# Computed interface of a nanobody on a response regulator domain

One phenylalanine stands out on this target's surface: an exposed aromatic ring on a helix, ringed by acidic side chains. It belongs to a response regulatory domain-containing protein, a member of the family that commonly relays bacterial signals through phosphorylation of an aspartate. The binder is a nanobody, and both chains are numbered sequentially as shown. All structures, contacts and binding outcomes described here were computed; none was measured.

Target sequence: MRKILAVDDDKDILEVLQFILEDSGYQVDTLSDGHQLFECLNNSLPDLILMDIMLNGLDGRDLCKNVKLNIKTHSIPVIMISASHTISDVLKQDCAPDDFLAKPFDINILLNKIQRQFAA

Starting nanobody: QVQLVESGGGSVQAGGSLRLSCAASGVTLSEVVIGWFRQAPGKQREFVAAIARYRGSTYYADSVKGRFTITRDNAKNTMYLQMDSLKPEDTAVYYCNAYYKSSSGRRNTYWGQGTQVTVSS

Computed backbone of the complex, before any changes:
């Protein structure tokens, strides 16, 4: 069973992600407070992280960088989610995420991007 | 005891409209995620639309966006799916689903029995 951690301060988005992705056969854990990310990762490692860029007081890009710099977590795929329409710079940064998804997101595109990460 | 009962399915020509209803008992629809999935013959079940519980935000699969509208009537404890501009590829059994995860992480999900929608070319 593949485990996904969804990180977003919008609880509606988190619950809809659980609703959709658990029907697709994933185990979905959620985190609404990005400050707790590494405590969460120390307790349990997901197979993929969905991470919002705009996290109440935090920048998800910085969290992604820290995930990629950490020896225990650097191999975990990270898909960044953003309301920004032009985020090619996210994919060019040091320790960049593995993929990007614009909000509002297409459910089928989300599912395909997740499947590609697990197929690689 | 939770019960979800779908109605409103039937046969329609391409370009037509149908409205599905999901009447709920034993659960308050404004306190859970409620939505629609569909399953065409020989295919996996796929997400169609949902209403989230905290702000009531609506979400749609891209294949139905702009054609389908999900709504909830809290007084009747009933969810609706208005389906306009129907296409033959919308032919499926449509299921309503209610979902929430408790603070302990327990998944609670409830399914209706399904209602058939058939769209002829």

## The F19 surface and the starting contacts

The phenylalanine is F19 of the target. In the starting model it was covered by the nanobody's V33, F37, F47, A50, N97 and Y99. To one side lay the target's acidic residues D10, D12 and E15, which faced the binder's CDR2. There R53 paired with E15, R55 paired with D10, and Y54 lay over K11, D12 and E15. To the other side, the target's E22 met Y99, K101 and R107 from CDR3, while D23 paired with the framework residue R45. Y59 covered a nonpolar patch formed by the target's I13 and V16.

Each step below altered one or more nanobody residues and was compared with the parent, the best design up to that point.

## CDR2 and CDR1 facing D12, E15 and F19

The first step made the change Y54R in CDR2, and it was strongly disfavored by the calculation. The starting design remained the parent. Y54 had packed against the target's K11, D12 and E15. R54 kept the backbone hydrogen bond to D12 and formed salt bridges with D12 and E15, yet packing by its neighbors R53 and R55 was lost. A likely reason is that a further positive charge sat poorly beside those two arginines and the target's K11.

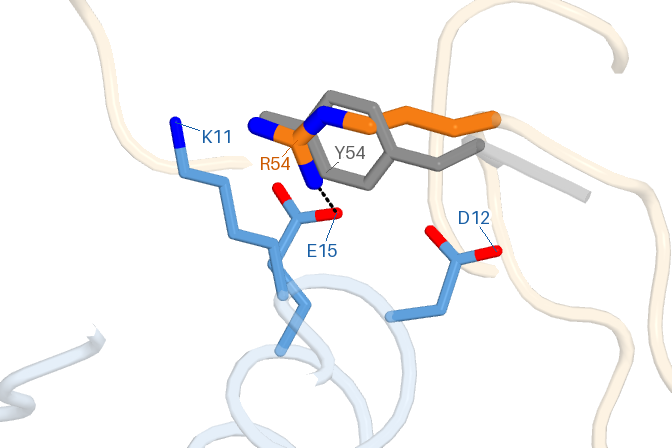
Close-up of Y54R with target residues K11, D12 and E15; the old side chain is gray, the new one orange and the target's residues blue. Only one of the repeated predictions is pictured each time, with dashes for its possible hydrogen bonds; only those that persist from model to model count as bonds in the text.

Next came V33W, G35K and K101H together, in CDR1 and CDR3. The calculation disfavored the set by a wide margin, and the parent was unchanged. V33 had packed on E15 and F19, G35 had made only slight contact with F19, and K101 had bonded to E22 and to the backbone of V28. The variant gave no reliable placement, so its contacts cannot explain the result. The much larger side chains at 33 and 35 may have been hard to fit, but the three changes were not separated.

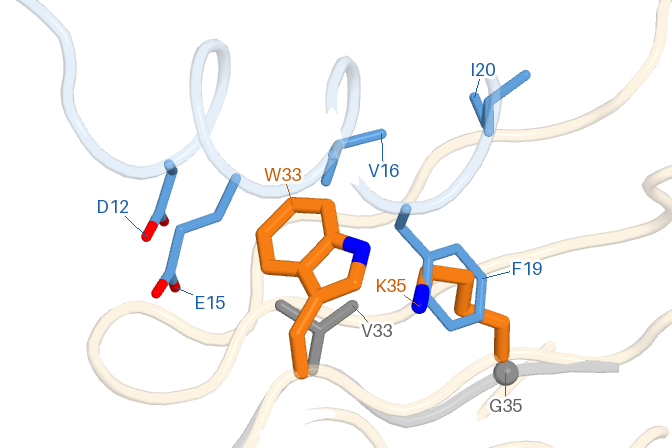
Close-up of V33W and G35K, with the variant laid onto the earlier design's pose, near target residues D12, E15, V16, F19 and I20.

The change R53S, in CDR2, was then tested alone. It was favored by the calculation and became part of the parent. R53 had held the target's E15 through packing and a salt bridge. S53 replaced these with hydrogen bonds to E15 from both its backbone and its side chain, while Y54 lost its packing on D12. The smaller residue probably helped by answering E15 without placing a second positive charge next to R55.

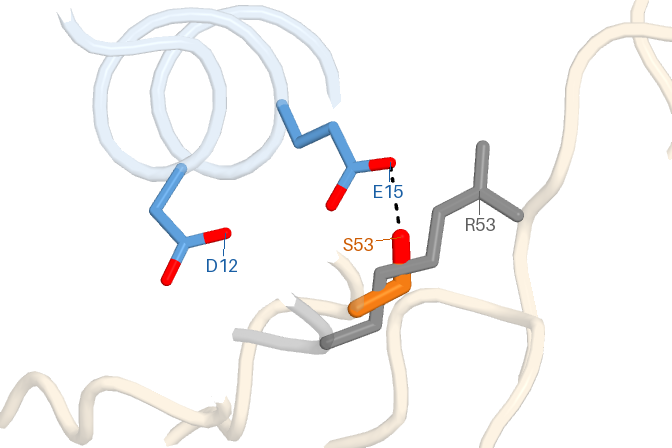
Close-up of R53S with target residues D12 and E15.

## From the acidic loop to E22

The following step combined S57D and Y59K in CDR2 with Y99F in CDR3. This combination was disfavored, and the parent stood. S57 had bonded to the target's D12 through both backbone and side chain; D57 kept the backbone bond but brought a negative charge close to D10 and D12. K59 reached V16, F105 and I107 and bonded to the backbone of F105, but no longer touched I13. F99 still packed on Q18, F19 and E22, without the hydrogen bond to E22. Repulsion at D57 is the plainest candidate cause, though no single change can be blamed.

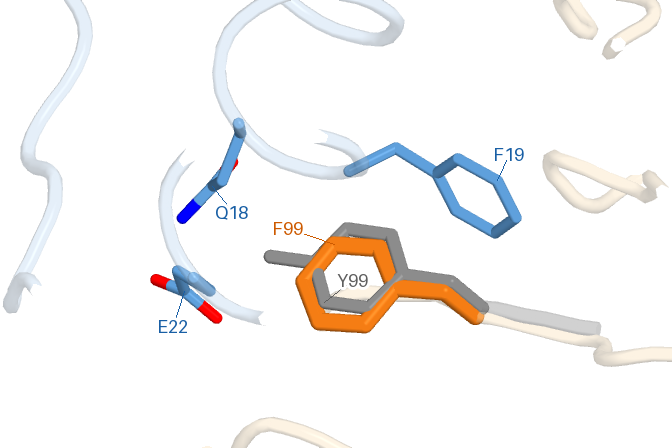
Close-up of Y99F with target residues Q18, F19 and E22.

V33I, Y54N and R107S were introduced together, touching all three CDRs. The calculation neither favored nor disfavored them, and the parent was kept. I33 added contact with V16 to those with E15 and F19. N54 gave up the tyrosine's packing on K11 and E15 but gained a side-chain hydrogen bond to D12. S107 held E22 by a hydrogen bond where R107 had used packing and a salt bridge. Gains and losses may simply have offset one another.

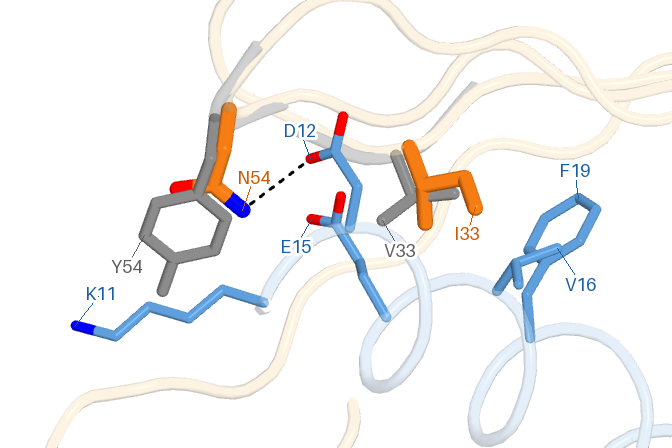
Close-up of Y54N and V33I with target residues K11, D12, E15, V16 and F19.

The next set was S53R, Y54D and R107L. It was heavily disfavored by the calculation, leaving the parent as before. The parent's S53 had bonded to E15, Y54 had packed on K11 and E15, and R107 had paired with E22. None of the three replacements had a dependable modelled position. D54 would put a negative charge in acidic surroundings and L107 cannot form a salt bridge with E22, so charge is a reasonable suspect, but the individual effects remain unknown.

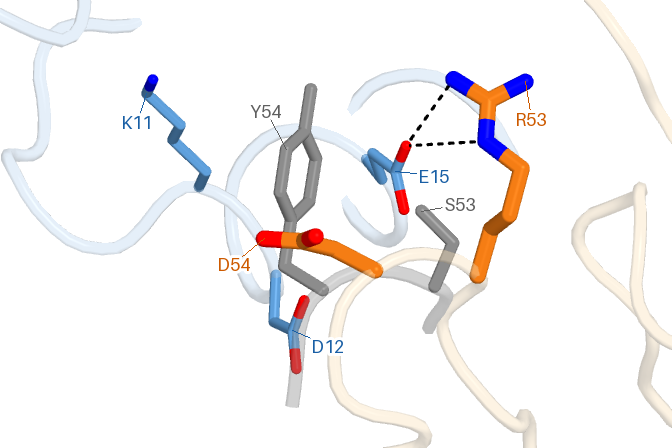
Close-up of Y54D and S53R with target residues K11, D12 and E15.

Y54R was tried again, now in the parent carrying S53. It was again disfavored, though less severely than in the original background, and was not carried forward. The tyrosine's packing on K11 and E15 disappeared, as did its backbone bond to D12; R54 made only slight contact with D12 and E15. The neighboring G56 also lost its backbone bond to D12. Even without R53, the added charge still lay near R55 and the target's K11, which may account for the poorer result.

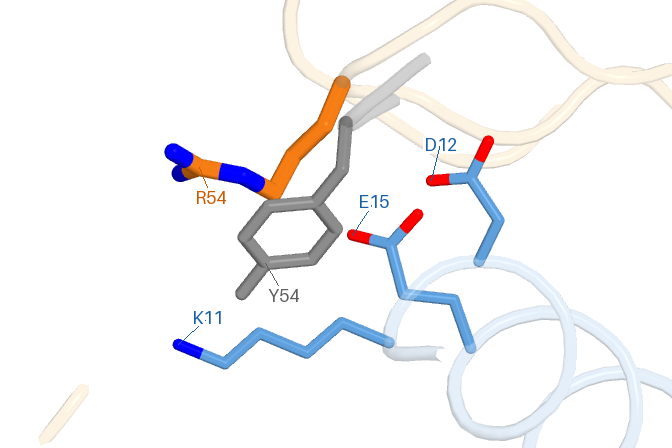
Close-up of Y54R with target residues K11, D12 and E15.

At the adjacent position, the change was R55V. The calculation disfavored it, and R55 stayed in the parent. R55 had formed a salt bridge with the target's D10, packed on D12 and bonded to D12 through its backbone. Only the backbone bond survived in V55. Y59 gained a hydrogen bond to the backbone of I13, which evidently did not compensate. The simplest inference is that valine left the acidic pair without a positive partner.

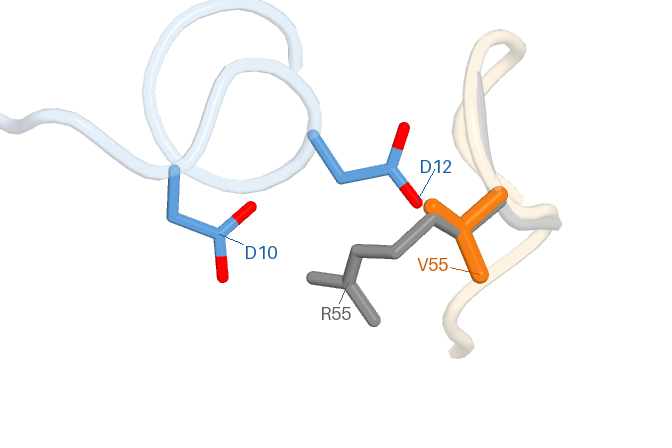
Close-up of R55V with target residues D10 and D12.

## CDR3 and CDR1 around F19

In CDR3, the change Y99M was made by itself. It was favored by the calculation, so M99 joined S53 in the parent. Y99 had packed on the target's Q18, F19 and E22 and bonded to E22. M99 kept the packing on Q18 and F19 but dropped both contacts with E22, while R107 began to pack on Q18. A flexible, nonpolar side chain may suit F19 well, since it needs no polar partner at this spot.

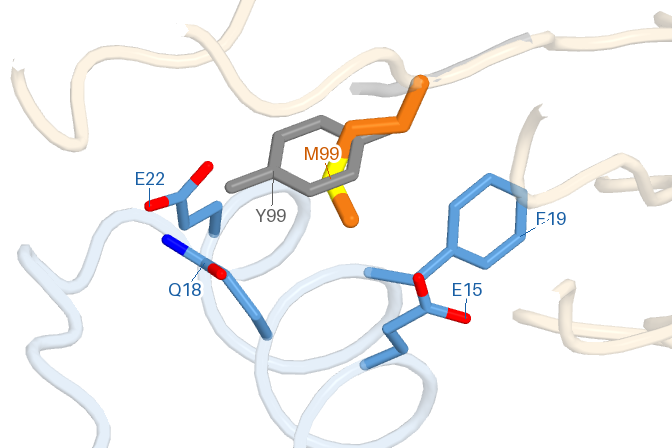
Close-up of Y99M with target residues E15, Q18, F19 and E22.

A combined step then made E31D, R55E and M99Y. The outcome was disfavored, and the parent did not change. Neither E31 nor D31 had a steady contact with the target. E55 kept its backbone bond to D12, but the arginine's salt bridges to D10 and D12 were gone and a negative charge now sat near D12. Y99 packed on Q18 and F19 without regaining the bond to E22. The reversed charge at 55 is a likely contributor, although the return to tyrosine at 99 was not tested separately.

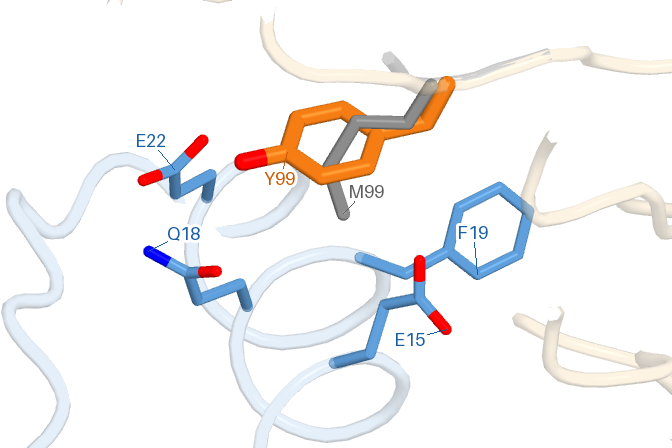
Close-up of M99Y with target residues E15, Q18, F19 and E22.

The change G35Y placed a large side chain near F19. It was disfavored, and glycine was retained. Y35 gained contacts of its own, packing on the target's V16, F19 and I20 and bonding to the backbone of V16. However, the whole pose shifted: F37 lost F19 and D23 in exchange for I20, and F47 left F19 for N108. The added bulk probably displaced the framework residues that had covered F19.

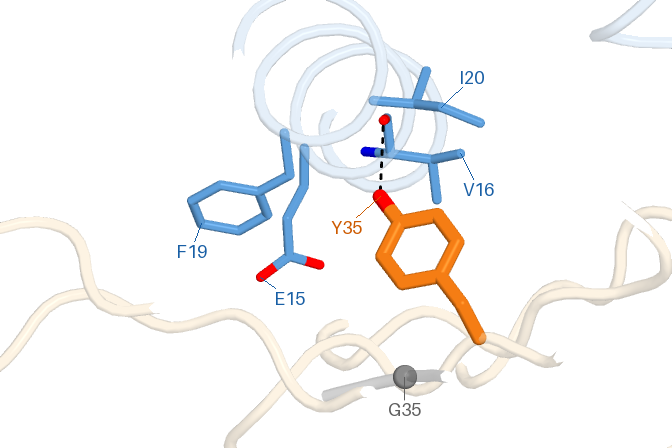
Close-up of G35Y with target residues E15, V16, F19 and I20.

## Position 59 and its surroundings

Y59W enlarged the aromatic side chain at the edge of CDR2. The calculation rated it level with the parent, which kept Y59. The tyrosine had packed on the target's V16; W59 covered I13, V16 and F105, but S57 lost its packing on D12. The wider nonpolar contact may have been offset by that loss.

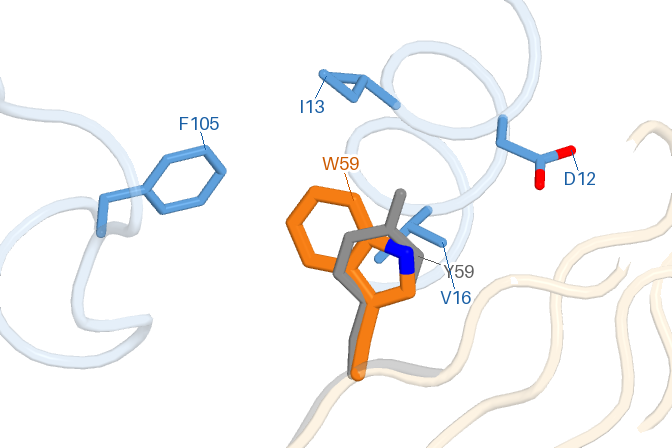
Close-up of Y59W with target residues D12, I13, V16 and F105.

Three changes followed as a group: V33I, Y59F and R107K. The group was favored by the calculation, and all three entered the parent alongside S53 and M99. I33 added V16 to the contacts with E15 and F19. F59 packed on D12, I13 and V16, where Y59 had reached only V16. K107 kept the packing on Q18 and E22, and added a salt bridge with E22 and a hydrogen bond to the backbone of V28. Better nonpolar cover and better charge pairing both fit the result, but their shares cannot be told apart.

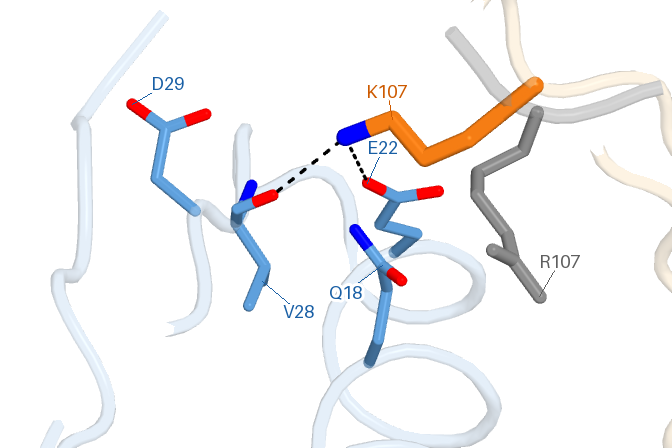
Close-up of R107K with target residues Q18, E22, V28 and D29.

F59N then tested a small polar side chain at the same CDR2 position. It was disfavored, and F59 remained. N59 kept contact with V16 but lost D12 and I13, and K107 lost its bond to the backbone of V28. Asparagine is probably too small and polar to cover this nonpolar patch well.

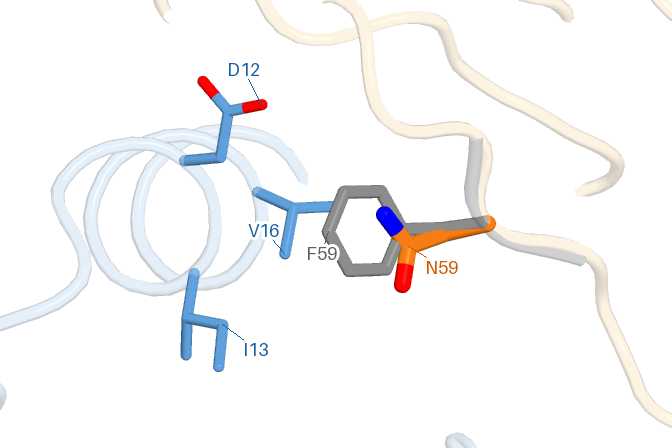
Close-up of F59N with target residues D12, I13 and V16.

V32L, S53G and F59K were next applied together. The calculation disfavored them strongly, and the parent was left intact. V32 had made only slight contact with E15, S53 had bonded to E15, and F59 had packed on D12, I13 and V16. The variant had no trustworthy pose from which to read new contacts. Glycine has no side chain to bond E15, and lysine gives up an aromatic ring, but the combination does not show which change mattered most.

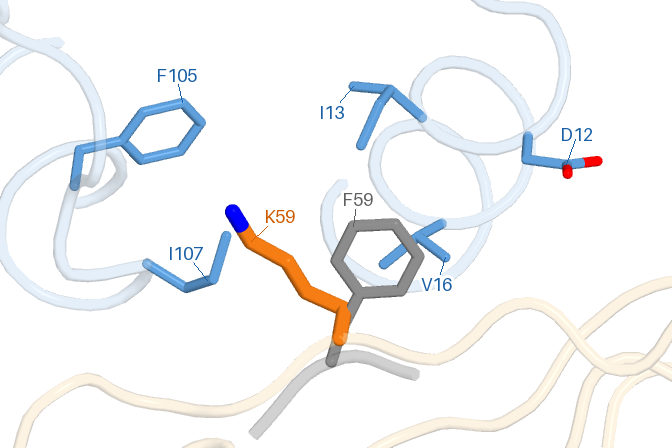
Close-up of F59K with target residues D12, I13, V16, F105 and I107.

## CDR1 against F19

The change I33F put an aromatic ring at the center of the CDR1 contact. It was disfavored, and I33 was kept. F33 touched the same target residues as I33: E15, V16 and F19. The pose nevertheless shifted, with F37 losing F19 and D23 and F47 losing F19. New contacts from Y54 to D12 and from K101 to Q18 did not make up for this. The larger ring was probably too bulky for the original arrangement.

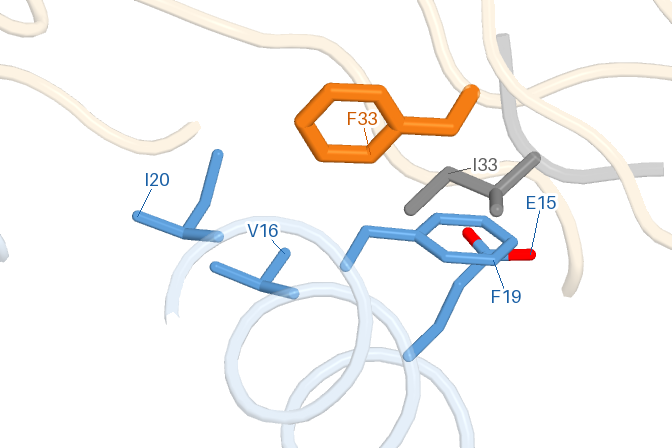
Close-up of I33F with target residues E15, V16, F19 and I20.

## The resulting design

The best design overall was therefore the parent carrying R53S, Y99M, V33I, Y59F and R107K. Taken together, these changes were strongly favored over the starting nanobody by the calculation, with a confident predicted interface.

Final nanobody: QVQLVESGGGSVQAGGSLRLSCAASGVTLSEVIIGWFRQAPGKQREFVAAIASYRGSTFYADSVKGRFTITRDNAKNTMYLQMDSLKPEDTAVYYCNAMYKSSSGRKNTYWGQGTQVTVSS

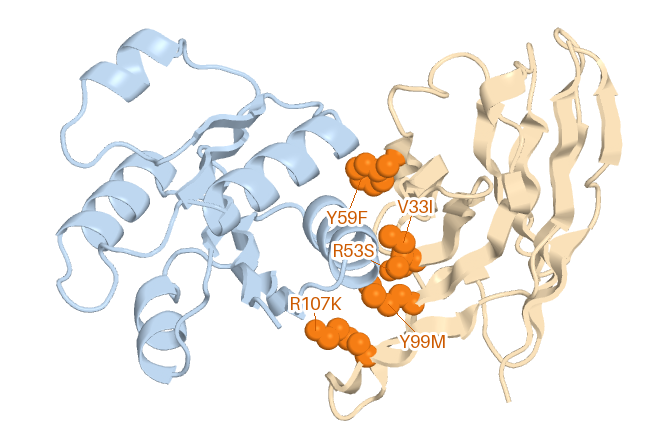
The whole final complex, with the target pale blue, the binder pale orange and the side chains that differ from the start shown as orange spheres.

## What this target wants from a binder

The predictions favor a nonpolar center over the target's F19, flanked by side chains that answer its acidic residues. At 99, methionine was preferred to tyrosine in a direct test. At 33, isoleucine was part of one favored group and one neutral group, while phenylalanine alone was disfavored. Position 35 is best left as glycine, since tyrosine there moved F37 and F47 off F19.

Facing D10 and D12, position 55 needs a positive side chain: valine was disfavored alone, and glutamate within a group. Position 53 favored a small hydrogen-bonding serine over arginine toward E15. At 54, tyrosine is the safer choice, as arginine was disfavored twice; asparagine was neutral, but only in company. An acid at 57 is a doubtful choice so near D10 and D12.

Position 59 favors an aromatic side chain over I13 and V16, with asparagine clearly poorer. At 107, a positive residue suits E22, although lysine's advantage over arginine was never isolated. The main things to avoid are negative charge facing the acidic residues, extra positive charge near K11, and bulk that pushes the framework away from F19.